Variants of a minibinder against a PadR family regulator

The target is a PadR family DNA-binding transcriptional regulator from Desulfosporosinus.

Target sequence: MSRSKQSRHTNAFILLLLEKSSSAYGAQILSSLQEELPFCLTDSPSVYRALQDMEEKQWVESSWKTSETGSPRKWYSITPSGQAALKNYALDISQRKENLEYFLNNYTQIINDKSERGIQDDKI

Starting binder: SAYRIIELTPAQREVLRVVERNQDVMKGALRQVSREAETVEESKALLKRLTDENGVHFTDDEIAFLVALYGAEFKDMVEVERARNQ

Predicted complex (target, then binder):
């Protein structure tokens, strides 16, 4: 399994977030993931590493921006190549979701069946 | 329209090209500065020392530019890490 705290799908969620918004900087991305994901496992180093890797792949592009009173920040936007990668992540995630649902449904059925047998055994 | 793209001078673009050529050194140095320095002057002194030690040499004006440009991004990173660890 991963030796870092980086989620297997950190890239996918970052690309999704950038597709929903026109652009964002690293701390905004991290805060949004931590707030919106029910079980967010990513951290600051993982987000910044993913952004760097995706910029090298040209899945995102960046620009330095500042407000008149604010400090400069590096803003990221998804590219057309990133949108293609996002579509591929969505297909992969959909397939994994179906397998995980199969697992949970069968596990729950097994536990329910054991509970019913246990209740009947208690009726001596 | 709250944000504007920073127009970099040719000299500033060259500084960023040096940063890109030396990404491992620069990432390490900027992260260490964000964690250990508390003032702008401490940041400049520490960044200058760390880059010189690794054979990447900047003038004082170039160091000031890098501290100004990267300072908020790396402070954001440190603050998020501290919040997660609390």
């Amino acid at each position: 399994m991963s030796r870092s705290k980086q989620s297997r799908h950190t890239n996918a969620f970052i690309l999704l977030l950038l597709e929903k918004s026109s652009s964002a900087y690293g701390a905004q991305i991290l805060s949004s993931l931590q707030e919106e994901l029910p079980f967010c496992l990513t951290d600051s180093p993982s987000v910044y590493r993913a952004l760097q890797d995706m910029e090298e792949k040209q899945w995102v592009e960046s620009s330095w921006k500042t407000s008149e009173t604010g400090s400069p920040r590096k803003w990221y936007s998804i590219t057309p190549s990133g949108q293609a990668a996002l579509k591929n992540y969505a297909l992969d995630i959909s397939q994994r979701k179906e397998n995980l649902e199969y697992f949970l449904n069968n596990y729950t059925q097994i536990i329910n069946d054991k509970s019913e047998r246990g209740i009947q055994d208690d009726k001596i | 329209s709250a944000y504007r793209i920073i127009e970099l001078t040719p000299a500033q673009r060259e500084v960023l090209r040096v940063v890109e050529r030396n990404q491992d050194v620069m990432k390490g140095a900027l992260r260490q500065v964000s964690r250990e320095a508390e003032t702008v002057e401490e940041s400049k002194a520490l960044l200058k020392r760390l880059t010189d030690e690794n054979g990447v040499h900047f003038t004082d004006d170039e160091i000031a530019f890098l501290v100004a440009l990267y300072g908020a991004e790396f402070k954001d990173m440190v603050e998020v890490e501290r919040a997660r660890n609390q």

The structures and binding outcomes described here all come from computational prediction, not from measurement.

Q: What happens with E81→D, in helix 4 of the starting binder?

A: The candidate comes out ahead in the prediction and becomes the reference, the design on which further mutations are made and judged. E81 only rests against target S44, whereas D81 also hydrogen-bonds to that serine's side chain and backbone. The shorter acid probably holds its carboxylate at a better distance.

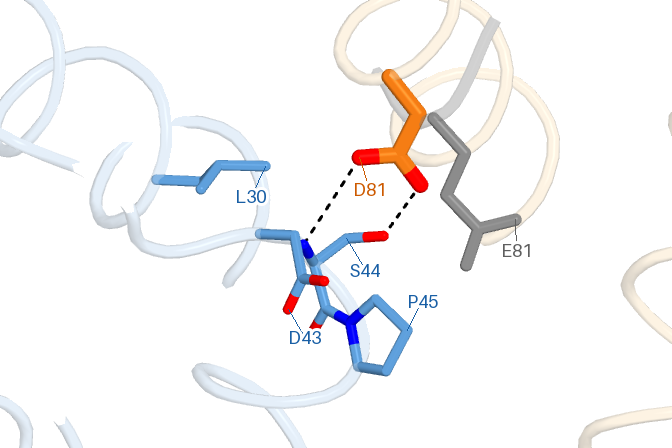
E81→D near target D43, S44 and P45, with the old side chain gray, the new one orange and target residues blue. Dashes in these pictures mark polar contacts in a single prediction; the discussion ignores those that don't recur across predictions.

Q: What if helix 4 takes E73→D together with D81→E?

A: The calculation strongly disfavors the pair, and it is dropped. In the reference, E73 lies against target Y48 and D81 hydrogen-bonds to target S44. The candidate cannot be placed reliably on the target, so its contacts are unknown, though undoing the gain at position 81 plausibly contributes.

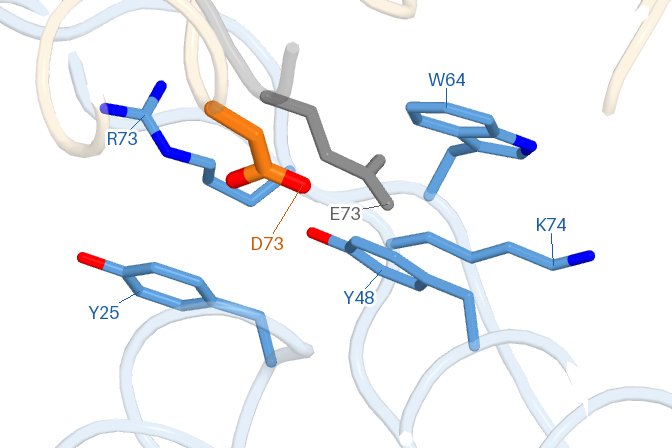
E73→D, overlaid on the reference pose, near target Y48, W64 and R73.

Q: How does the binder fare with Y3→F in its N-terminal loop and R84→M in helix 4?

A: It falls far behind in the prediction, and the reference stands. Y3 had touched target K65, T66, S67 and W75, while R84 met target Q34 and hydrogen-bonded to the backbone of target T42. Both mutations remove polar groups, but no dependable complex emerges, and neither can be blamed individually.

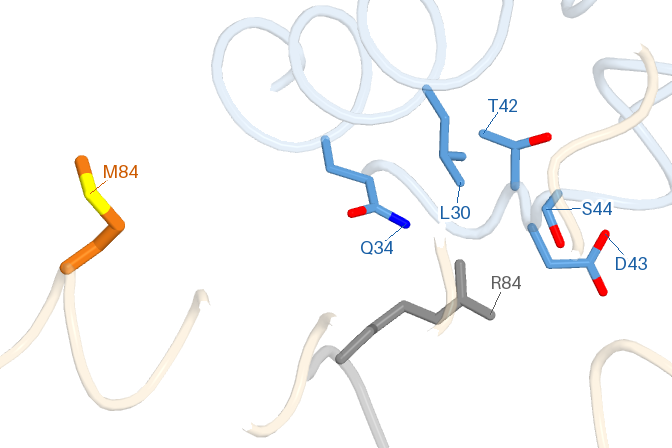
R84→M, overlaid on the reference pose, near target Q34 and T42.

Q: What does E73→D do alone?

A: It is predicted to be very damaging and is not kept. Even with D81 present, the model finds no convincing way to seat the binder. In this reference, the glutamate's extra carbon may be needed to reach target Y48.

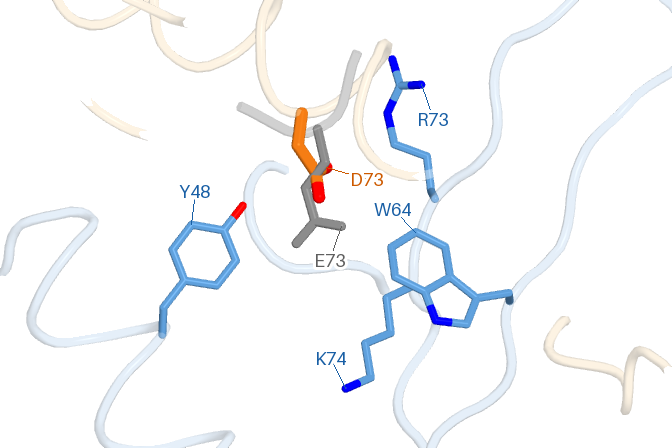
E73→D, overlaid on the reference pose, beside target Y48, W64, R73 and K74.

Q: What is the effect of R31→F, in binder helix 2?

A: The modelled interaction gets much stronger, making this the new reference. R31 gave a hydrogen bond to target S44; F31 instead lies against target S44, P45 and Y48. Proline and tyrosine rings offer a largely nonpolar surface that likely suits phenylalanine better than a charged group. Elsewhere, binder D24 gains a salt bridge to target R49 and binder D81 meets target D43, while binder M77 leaves target Y48.

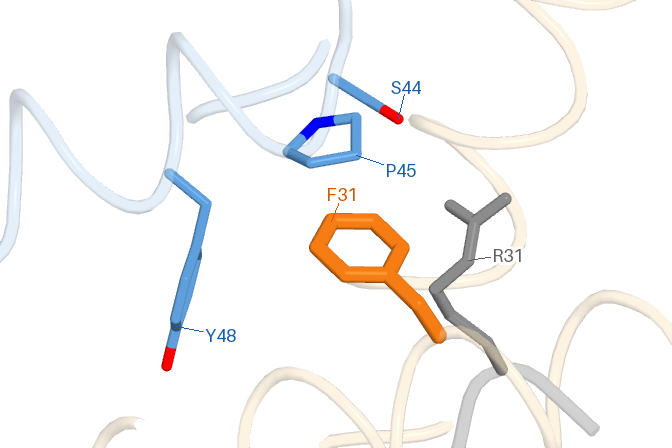
R31→F with target S44, P45 and Y48.

Q: And A68→L, in binder helix 4?

A: The mutation is predicted to be tolerated, without benefit, so A68 stays. Either side chain only grazes target P72, suggesting that the added bulk has little to press against. Binder R84 gains a hydrogen bond to the backbone of target T42, to no evident advantage.

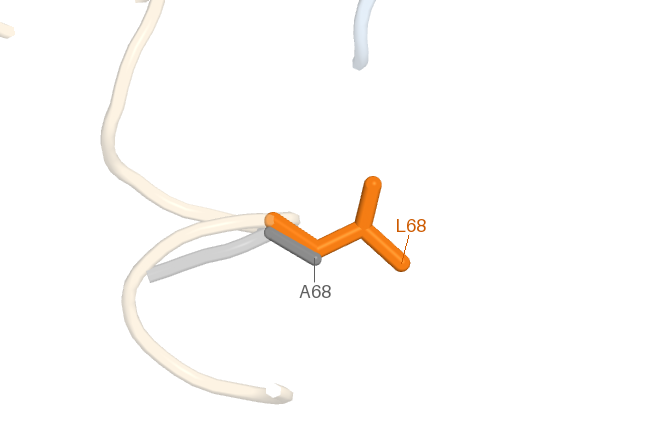
A68→L, with no target residue near enough to draw.

Q: What comes of combining L8→F, in the N-terminal loop, with E73→D?

A: The calculation favors this candidate, and both mutations enter the reference. L8 had no consistent partner, but F8 meets target W64, ring against ring. E73 by now only brushes the target, whereas D73 sits against target W64 and R73. Binder D76 and D81 lose contact with target A27 and D43, respectively.

Neither mutation can take sole credit. E73→D was damaging in the earlier prediction, so its effect seems to depend on the surroundings, which now include binder F8 and F31.

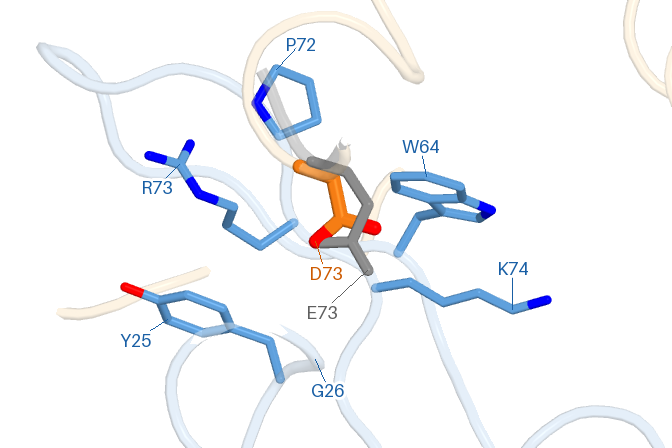
E73→D among target W64, P72, R73 and K74.

Q: Where do F8→V and R84→T leave the binder?

A: Far behind in the prediction, with no trustworthy placement, so neither is adopted. Valine may be too small to replace F8 against target W64, and threonine too short to replace R84 against target Q34 and the backbone of target C40 and T42. The two effects cannot be separated.

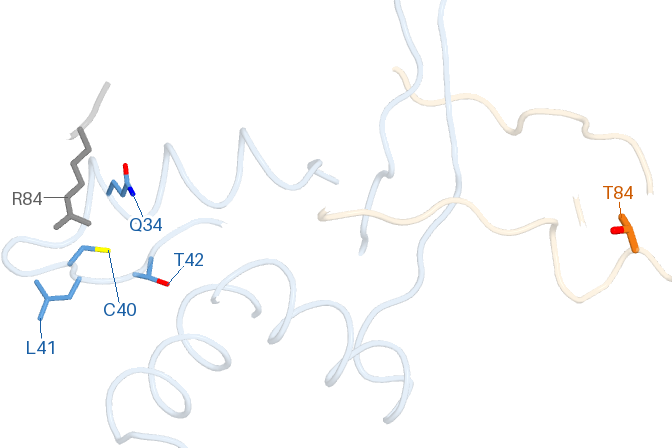
R84→T, overlaid on the reference pose, near target Q34, C40 and T42.

Q: How does M77→H, in binder helix 4, compare?

A: The modelled interaction gets much weaker, and M77 remains. Methionine covers target G26, A27 and S44; histidine loses A27 but adds hydrogen bonds to S44. These apparently do not compensate, perhaps because a compact polar ring fills the site less well than a longer, more hydrophobic side chain.

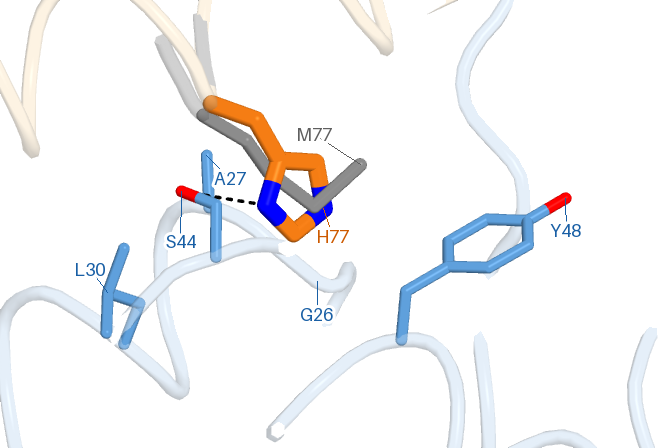
M77→H with target G26, A27 and S44.

Q: What about Y3→E, in the binder's N-terminal loop?

A: It comes out about level in the prediction, leaving the reference unchanged. Glutamate keeps the contact with target W75 but gives up target K65, T66 and S67. The tyrosine's broad footprint therefore seems to matter less than its size suggests.

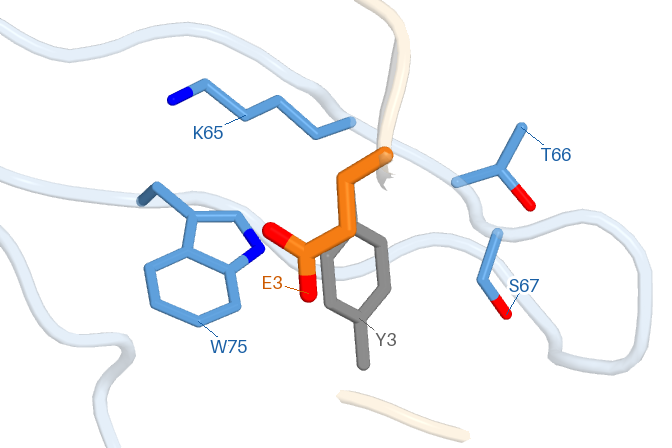
Y3→E with target K65, T66, S67 and W75.

Q: What follows from D81→S in helix 4?

A: The calculation disfavors it, so D81 is retained. Serine still hydrogen-bonds to the side chain of target S44, but loses the backbone bond and the close packing, and binder M77 also loses touch with S44. A lone hydroxyl seems unable to do the work of the two carboxylate oxygens.

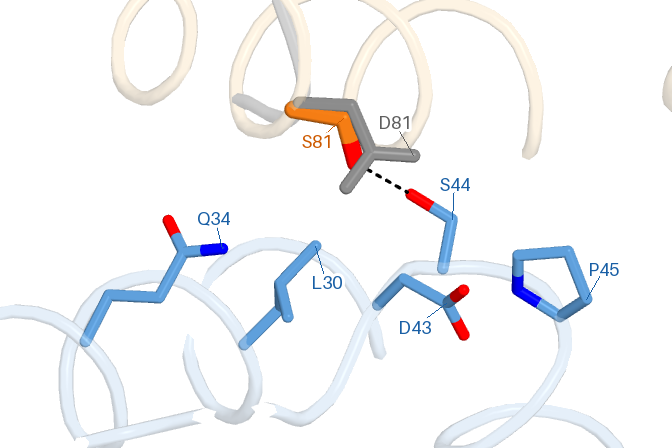
D81→S near target D43, S44 and P45.

Q: How does helix 2 respond to F31→Y?

A: The candidate comes out behind in the prediction and is set aside. Of target S44, P45 and Y48, tyrosine keeps only P45, possibly because accommodating its hydroxyl shifts the ring. Gains elsewhere do not make up for this: binder D73 hydrogen-bonds to the backbone of target K74, and binder D76 and M77 reach target A27 and V47, respectively.

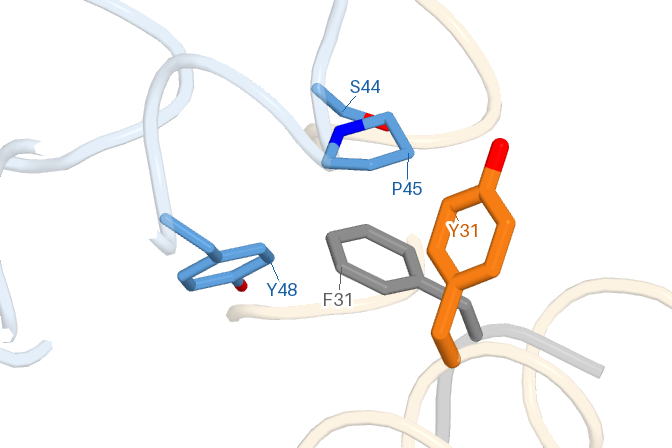
F31→Y with target S44, P45 and Y48.

Q: What does R84→Q change in helix 4?

A: It is predicted to be tolerated but no better, and the reference keeps R84. Glutamine stays against target Q34 and hydrogen-bonds to it, giving up arginine's bonds to the backbone of target C40 and T42. A positive charge thus appears unnecessary here.

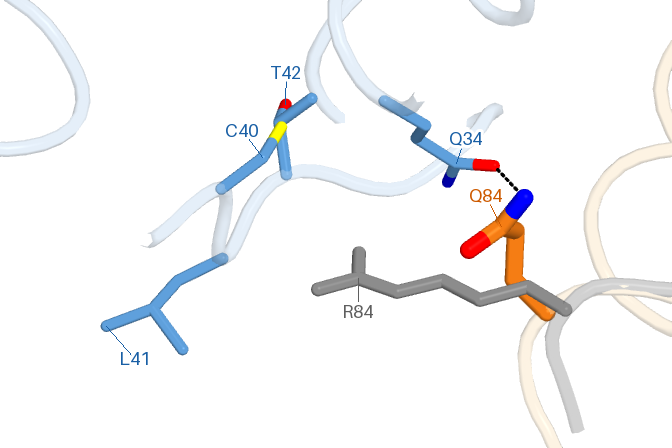
R84→Q with target Q34, C40 and T42.

Q: What is the result of I6→E, in the N-terminal loop?

A: It is predicted to be severely damaging and is discarded. I6 pairs its backbone with that of target W64 and nestles among target W64, K65, T66 and P72. With glutamate, no reliable bound arrangement is found. The likely cost is putting a charge where a branched hydrophobic side chain supported pairing with the target's strand.

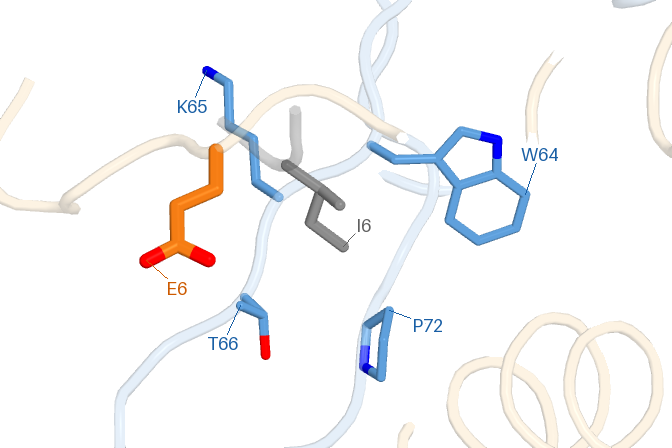
I6→E, overlaid on the reference pose, near target W64, K65, T66 and P72.

Q: How does the binder do with D81→Y?

A: The modelled interaction becomes far weaker, and the reference holds. Tyrosine touches target D43 but loses all of the aspartate's contacts with target S44, presumably being too bulky for that geometry. Binder D73 also parts from target W64, and binder R84 from the backbone of target C40, although binder M77 gains a backbone hydrogen bond to S44.

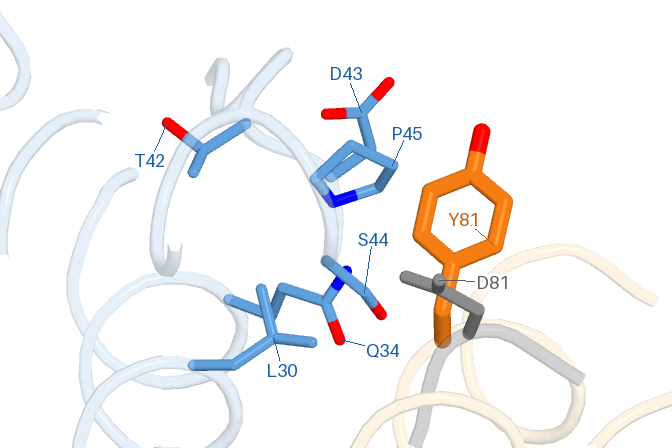
D81→Y near target D43, S44 and P45.

Q: What if binder helix 2 carries both Q23→R and K27→T?

A: The calculation has no real preference, so the pair is not carried forward. Q23 touched and hydrogen-bonded to target Q52; R23 stays against it, bonds to its backbone and forms salt bridges with target D53 and E56. T27 keeps lysine's contact with target Y48, bonds to Q52 and removes a positive charge near target R49. Binder M77 gains target Y48, while binder D73 loses target W64. The contacts do not explain why better charge matching brings no gain.

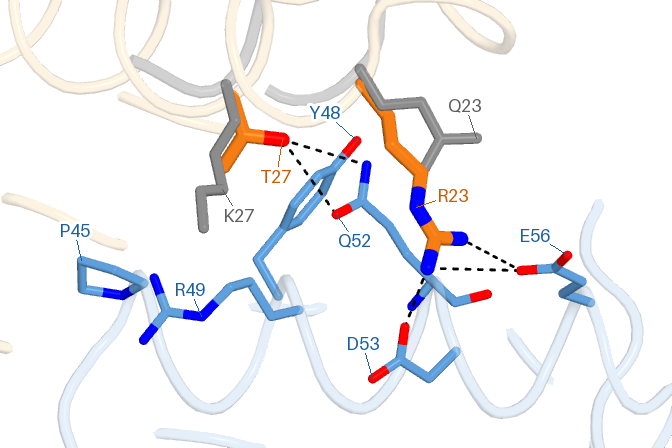
Q23→R and K27→T with target Y48, R49, Q52, D53 and E56.

Q: And M77→Y with R84→Y, in helix 4?

A: Together they come out roughly even in the prediction, and the reference is unchanged. Y77 keeps target G26, A27 and S44 and extends to target V47 and Y48. Y84 keeps target Q34 and the bond to the backbone of target C40, but loses the one to target T42. Both rings seem to fit, though a gain at one site could mask a loss at the other.

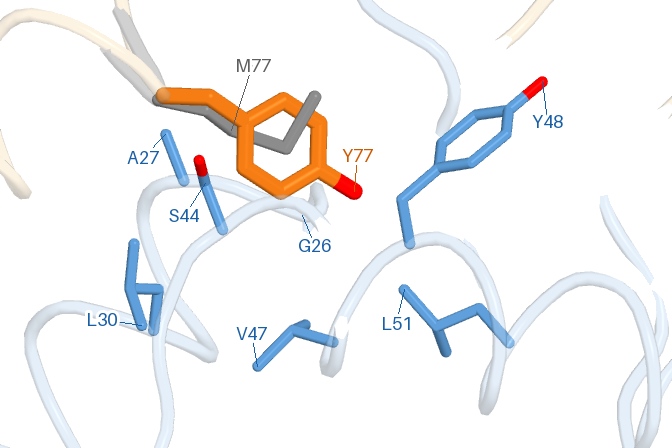
M77→Y with target G26, A27, S44, V47 and Y48.

The best design overall carries L8→F, R31→F, E73→D and E81→D. It comes out far ahead of the start in the prediction, with a confidently modelled interface.

Its sequence: SAYRIIEFTPAQREVLRVVERNQDVMKGALFQVSREAETVEESKALLKRLTDENGVHFTDDEIAFLVALYGADFKDMVEVDRARNQ

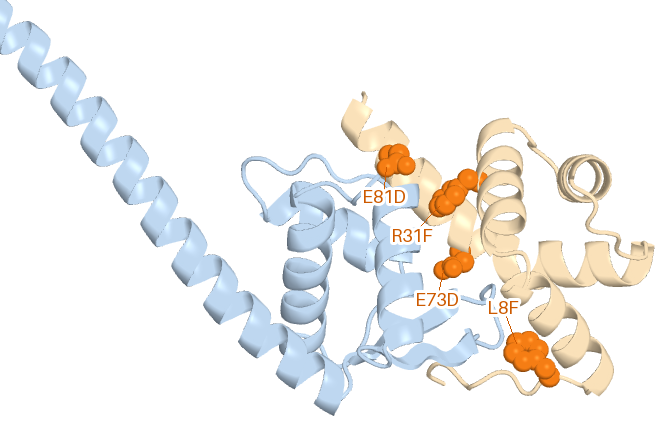
The whole final complex, with the target pale blue, the binder pale orange and side chains that differ from the start as orange spheres.

The predictions favor a binder that grips two patches. Around target S44, P45 and Y48, they prefer phenylalanine at binder position 31 over arginine or tyrosine. At binder position 81 they favor aspartate, which bonds to both the side chain and backbone of target S44, over glutamate, serine or tyrosine. Binder position 77 suits a sizeable, mostly nonpolar residue that reaches target A27, such as methionine; histidine is best avoided.

At the target strand bearing W64, the predictions favor backbone pairing with the binder's loop, supported by hydrophobic I6, and strongly disfavor glutamate in its place. Binder F8 and D73 are favored there as a pair with F31 present, whereas D73 without those two phenylalanines is disfavored.

Binder positions 3, 23, 27, 68 and 84 allow some variation. At 84, the tolerated side chains are long and able to hydrogen-bond, while methionine and threonine appear only in double mutants that the predictions strongly disfavor.